# Fitting a minibinder to the helices of a mobilization protein

The site posed a mixed chemical problem: its helices displayed leucine, isoleucine and valine side chains among arginines and a few acids. A binder had to cover the nonpolar surface while accommodating the charges beside it. The target was a mobilization protein from Pseudomonadota, and the starting design was a 69-residue minibinder that met it with two helices.

Target sequence: MAGTETRQRRHLLQIRLTAEEAARIADAADRAGLTAASFARERLLEGRLPRSVRQPPVDRTRLGQLLALAGQIAEDLRGLVRRPLDPGHRPIDPGAIEACLDTLRDLRDGVITALGREP

Starting binder: SEEEEFEGMTIEELKDDLIEKLDEAIELVIELRDEGRIENREKLNKMIKRKKRRIFRVIDGGEDLDDDD

The predicted pose of the binder on its target:
């Protein structure tokens, strides 16, 4: 007898999928340590609307703009790393440095998510 | 012209490069912290925050404007 425990979820939703769609869902669920059904339910209940509905995939033009912006950050930071230390050079306040790291990590995670990848 | 400059790279390779540049930026700030090499500069935090706003504006389909400076 399936369902040796009393079921709290009494409704069934069936969704037709291509083979590719089913494989992508199964792979994502496996990475999350969930069954495909539990993974799909969690994703459906989490989101109100997929933000990509009105947003096209990141194309080459936007990737070029993003690369230029990220490159400007890296170039400015490389310039700071390469500066010779003057006598009496004082280190940056640790709190200000941690704020920079927090901002960059948030940016990285947000960009990875926007590119359709997992942080 | 930008697409021509990226000729020979796939979209996925461009995404990899973007993430790599952000990782490089993080490593550079860690290096600055560990070596104590920079002066306390409020401008560094402001620069990073302004570029973060520009990056997310581009991601959201908006135009890249420097008027936020």
């Amino acid at each position: 007898m399936a369902g040796t425990e009393t079921r709290q979820r009494r409704h069934l939703l069936q969704i037709r999928l291509t083979a590719e769609e089913a494989a992508r869902i199964a792979d994502a669920a496996d990475r999350a340590g969930l069954t495909a059904a539990s993974f799909a339910r969690e994703r459906l209940l989490e989101g109100r609307l997929p933000r990509s509905v009105r947003q096209p995939p990141v194309d080459r033009t936007r990737l070029g703009q993003l690369l230029a912006l990220a490159g400007q950050i890296a170039e400015d930071l490389r310039g700071l790393v390469r500066r010779p230390l003057d006598p009496g050079h004082r280190p940056i306040d640790p709190g200000a440095i941690e704020a920079c790291l927090d901002t960059l990590r948030d940016l990285r995670d947000g960009v990875i998510t926007a590119l359709g990848r997992e942080p | 012209s930008e697409e021509e400059e990226f000729e020979g790279m796939t979209i996925e390779e461009l995404k990899d490069d973007l993430i790599e540049k952000l990782d490089e930026a993080i490593e550079l700030v860690i290096e600055l912290r560990d070596e104590g090499r920079i002066e306390n500069r409020e401008k560094l935090n402001k620069m990073i925050k302004r570029k973060k706003r520009r990056i997310f504006r581009v991601i959201d389909g908006g135009e890249d404007l420097d008027d936020d400076d």

All structures and binding effects described here were predicted by computation, and none was measured in an experiment.

## 1. Ile59→Tyr

Binder Ile59, on the second helix, rested against target Leu66, Val111 and Ala114. With tyrosine there, the design scored far below the starting sequence, which remained the current lead. The variant could not be placed reliably on the target, possibly because this nonpolar patch had no room for a large ring with a hydroxyl.

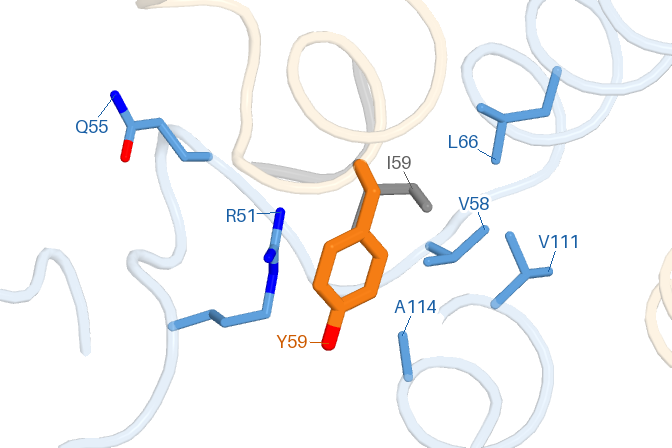
Ile59→Tyr is shown with the old side chain in gray, the new one in orange, and target residues including Leu66, Val111 and Ala114 in blue. Dashes in these pictures mark polar contacts in a single prediction; only those that persist from model to model count as bonds in the text.

## 2. Leu18→Phe and Phe56→Arg

Binder Leu18 touched target Leu66, Leu67, Val111 and Leu115, while Phe56 covered target Leu107 and Gly110. The pair of substitutions scored far below the current lead. Phe18 kept its neighbors and added target Ala70, but Arg56 found no lasting partner. Crowding at position 18 or lost aromatic packing at 56 could have been responsible.

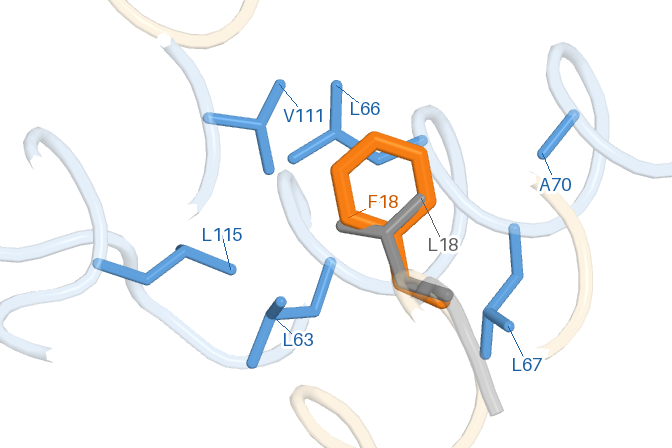
Leu18→Phe is shown among target Leu66, Leu67, Ala70, Val111 and Leu115.

## 3. Glu2→Met

Glu2, in the binder's opening loop, only grazed target Thr61. Methionine scored about level with the current lead and was not kept. It lay against target Arg60, a peripheral contact that apparently added little.

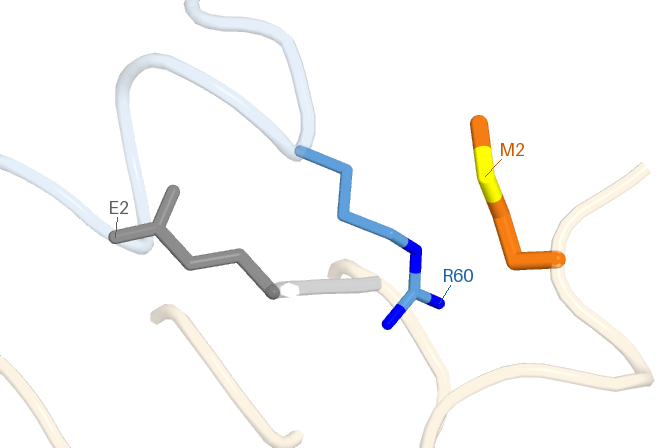
Glu2→Met appears beside target Arg60, with the old binder overlaid on the new pose.

## 4. Glu39→Phe and Arg54→Tyr

Binder loop residue Glu39 leaned on target His89, and Arg54 of the second helix on target Leu69. The score was essentially unchanged, so the current lead stood. Both rings retained those partners, and Phe39 also reached target Arg90. Together, the added aromatic surfaces seemed to offer no net advantage.

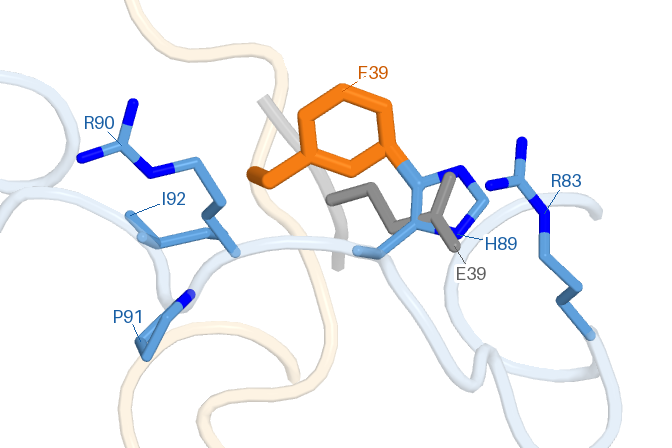
Glu39→Phe is drawn with target Arg83, His89 and Arg90.

## 5. Lys15→Trp and Asp16→Trp

On the binder's first helix, Lys15 lay along target Leu63, Leu115 and Arg117 and hydrogen-bonded to the Leu115 backbone. Its neighbor Asp16 formed a salt bridge with target Arg117. This variant fell far below the current lead, and no dependable arrangement of the complex emerged. Two bulky indoles probably disrupted the polar pairings, though their separate effects were unknown.

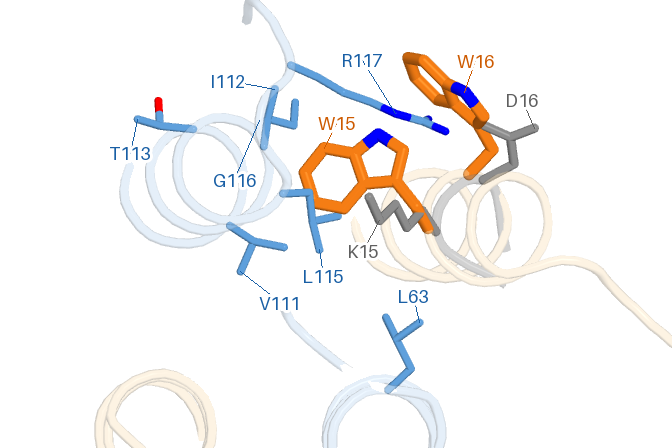
Lys15→Trp and Asp16→Trp are overlaid on the earlier pose near target Leu63, Leu115 and Arg117.

## 6. Val58→Arg

Binder Val58 sat against target Arg62, Gln65 and Leu66. Arginine scored below the current lead, despite keeping those contacts and adding hydrogen bonds to target Gln65 and, through backbone, Arg62. Positive charge near Arg62 may have been costly, as may the packing lost by binder Leu44, Asn45 and Met47.

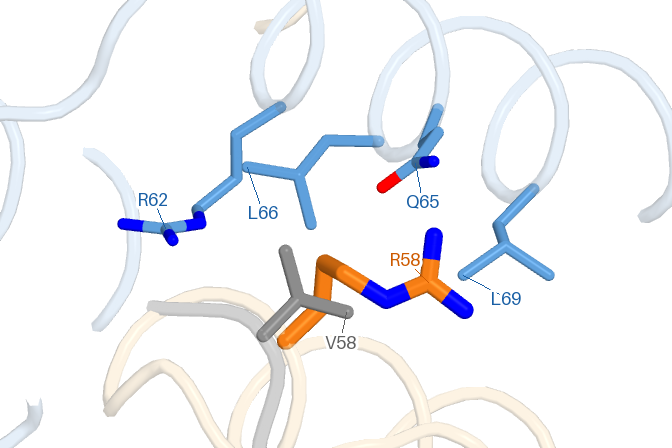
Val58→Arg is shown with target Arg62, Gln65, Leu66 and Leu69.

## 7. Glu3→Ser and Ile48→Met

Binder Glu3 had no persistent partner, whereas Ile48 met target Cys100, Thr103 and Leu104. Together the substitutions scored below the current lead. Ser3 stayed unengaged, and Met48 traded target Thr103 for Ile73 and Leu77, while binder Leu44 and Asn45 lost contacts. Replacing a compact branched side chain with a flexible one was the likelier cause, although it was not tested alone.

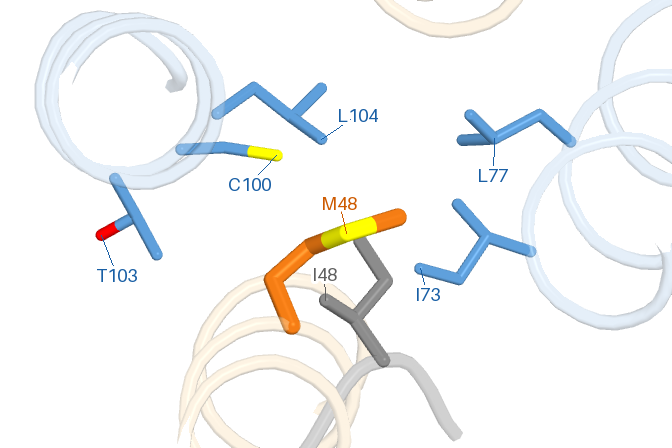
Ile48→Met appears among target Ile73, Leu77, Cys100, Thr103 and Leu104.

## 8. Gly36→Lys and Met47→Leu

Gly36, in the loop joining the binder's helices, made no regular contact, and Met47 touched target Asp76. The result came in below the current lead. Lys36 merely brushed target Leu85 and Ile92, Leu47 still met Asp76, and binder Leu44 lost target Leu80. These contacts gave no clear explanation; the loop may have needed glycine's backbone freedom.

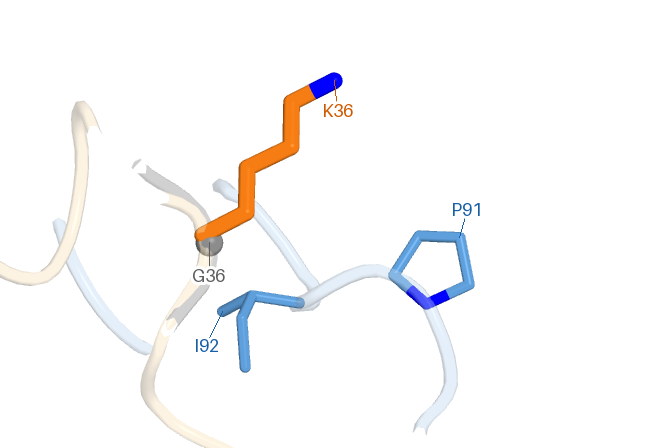
Gly36→Lys is drawn near target Pro91 and Ile92.

## 9. Asp23→Pro and Asn45→Thr

Binder Asp23 formed a salt bridge with target Arg108, and Asn45 rested on target Cys100. The design scored far below the current lead, and its placement on the target was uncertain. Proline was the stronger suspect, since it removed both the charge and a backbone hydrogen-bond donor in mid-helix, but threonine could have contributed.

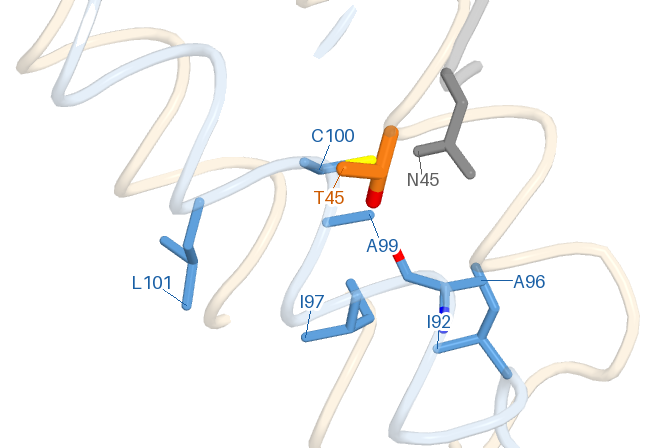
Asn45→Thr is overlaid on the earlier pose near target Ala96, Ala99 and Cys100.

## 10. Lys51→Tyr

Lys51, on the binder's second helix, lay against target Gln72 and Ile73 and made a salt bridge with Asp76. Tyrosine scored above the current lead and was carried forward. It preserved the packing, reached target Leu69 and hydrogen-bonded to Asp76. Contacts elsewhere shifted both ways, but the ring plausibly helped by covering more surface while still giving the acid a partner.

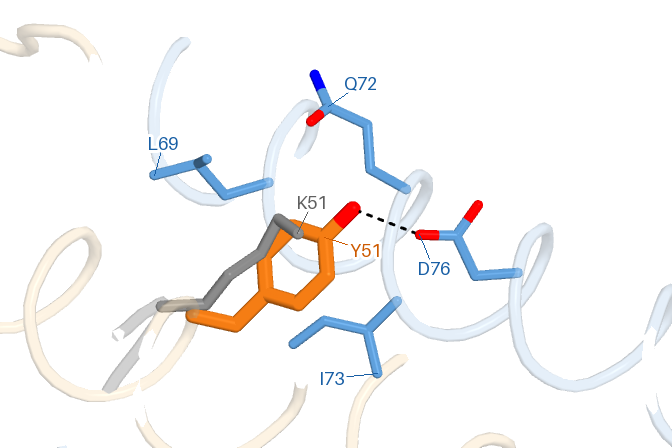
Lys51→Tyr is shown against target Leu69, Gln72, Ile73 and Asp76.

## 11. Asp23→Glu

In the new lead, binder Asp23 still paired with target Arg108. Lengthening it to glutamate left the score about the same, and aspartate stayed. The salt bridge and packing persisted, suggesting that either acid could serve.

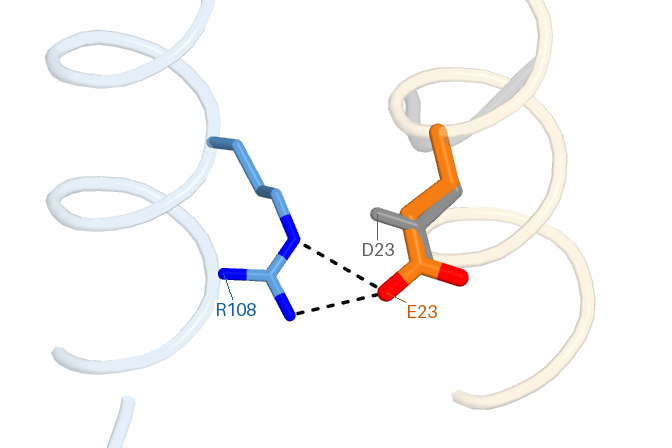
Asp23→Glu appears beside target Arg108.

## 12. Arg37→Lys and Arg41→Pro

Binder loop residue Arg37 hydrogen-bonded to the backbone of target Val81 and Arg83, while Arg41, at the start of the second helix, touched target Ala96. The double substitution scored above the current lead and replaced it.

Lys37 kept those bonds and packed against target Val81 and Leu85, and Pro41 touched target Ile92 as well as Ala96. Binder Leu22 and Ala25 also regained contacts with target Leu107 and Leu104. Proline often suits a helix's first turn, where its missing amide hydrogen matters little, and may have steadied this one. Neither substitution could be credited alone.

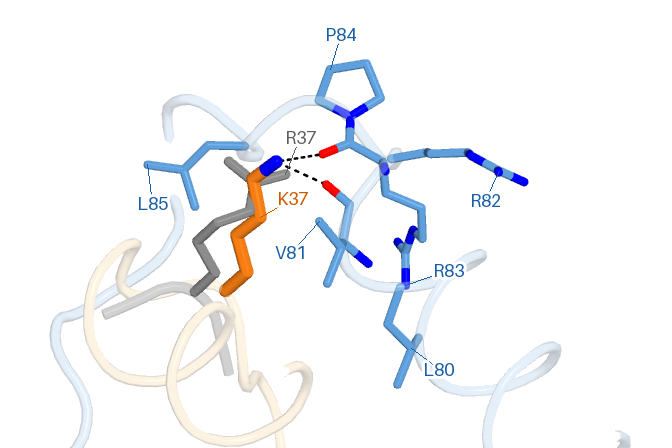
Arg37→Lys is drawn with the target stretch from Leu80 to Leu85.

## 13. Thr10→Ser

Binder Thr10, just ahead of the first helix, made only glancing contact with target Arg60. Serine scored on a par with the current lead and was not adopted. Its contact was equally faint, so threonine's methyl group seemed dispensable.

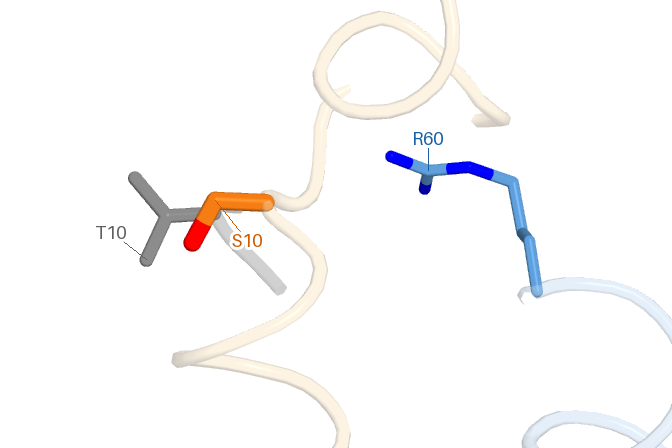
Thr10→Ser is shown near target Arg60.

## 14. Leu18→Ile and Phe56→Tyr

Binder Leu18 nestled among target Leu66, Leu67, Val111 and Leu115, and Phe56 lay over target Leu107 and Gly110. The variant roughly matched the current lead, which was retained. Ile18 exchanged target Val111 for Leu63, and Tyr56 kept both partners. Preserving aliphatic and aromatic character probably explained the contrast with round 2.

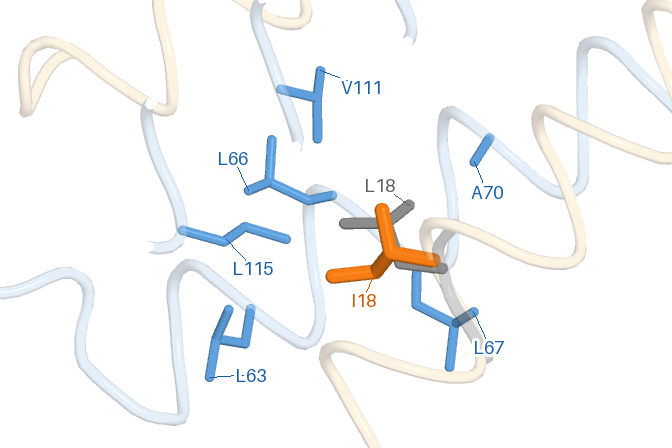
Leu18→Ile appears among target Leu63, Leu66, Leu67, Val111 and Leu115.

## 15. Phe56→Tyr

Binder Phe56, over target Leu107 and Gly110, was next changed alone. It scored neither clearly above nor below the current lead, and phenylalanine stayed. Tyr56 held only Gly110 this time, suggesting some latitude in how the ring sat.

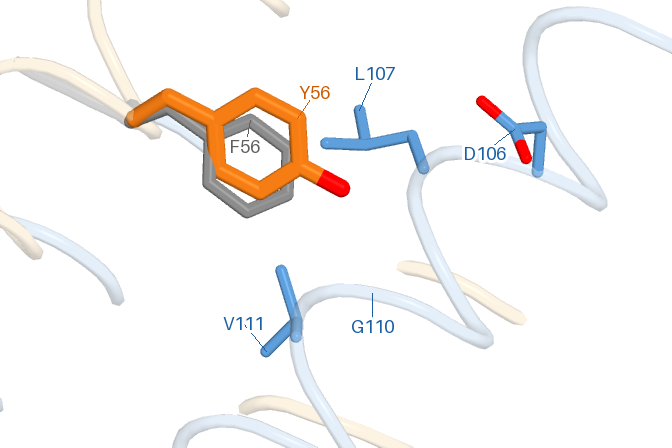
Phe56→Tyr is shown near target Leu107 and Gly110, with the old binder overlaid on the new pose.

## 16. Asn45→Leu

Binder Asn45 touched target Cys100 and hydrogen-bonded to Thr103. Leucine scored about even with the current lead and was set aside. It lost the hydrogen bond but packed against target Ala99 and Cys100, changes that may have offset each other.

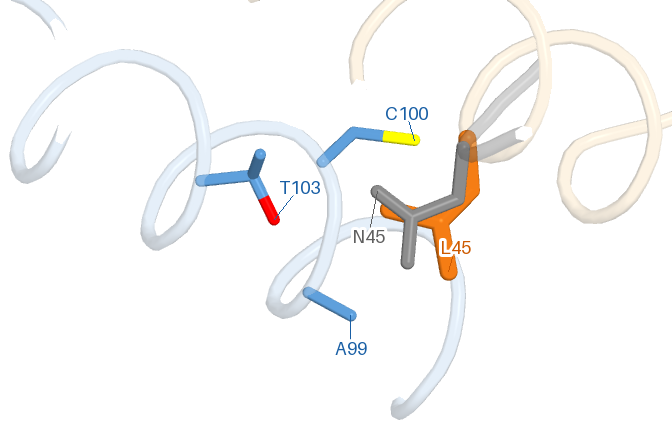
Asn45→Leu is drawn with target Ala99, Cys100 and Thr103.

## The final design and the target's preferences

The best design came from round 12 and carried Arg37→Lys, Arg41→Pro and Lys51→Tyr. It scored far above the start, with a confidently predicted interface.

Final binder: SEEEEFEGMTIEELKDDLIEKLDEAIELVIELRDEGKIENPEKLNKMIKRYKRRIFRVIDGGEDLDDDD

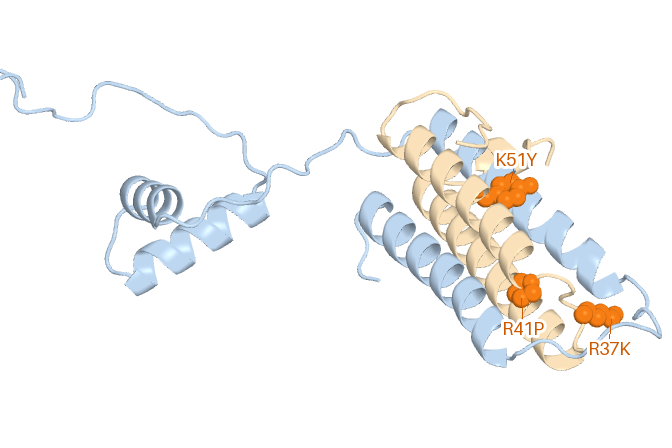
The whole complex is shown with the target in pale blue, the binder in pale orange, and the substituted Lys37, Pro41 and Tyr51 as orange spheres.

The predictions favored an aliphatic core, with binder Leu18, Leu22, Ile26, Val29, Ile48, Ile55 and Ile59 covering the surface around target Leu66, Leu104, Leu107 and Val111. Several of these were never varied, so their roles rested on modelled contacts alone. Around that core, the favored design placed acids at binder positions 12, 16, 23 and 24 opposite target Arg117, Arg108 and Arg78, and lysines at 15 and 37 against the target backbone.

The clearest single preference was for tyrosine at binder position 51, combining packing with a hydrogen bond to target Asp76. Lys37 and Pro41 were favored as a pair, and position 56 accepted phenylalanine or tyrosine.

The predictions argued against tyrosine at binder position 59 and arginine at 58. They also disfavored, as pairs, Phe18 with Arg56, Trp15 with Trp16, Ser3 with Met48, Lys36 with Leu47, and mid-helix Pro23 with Thr45. Extra contacts alone did not ensure better predicted binding, which seemed to depend on side chains that fitted the available space and preserved the surrounding polar pairings.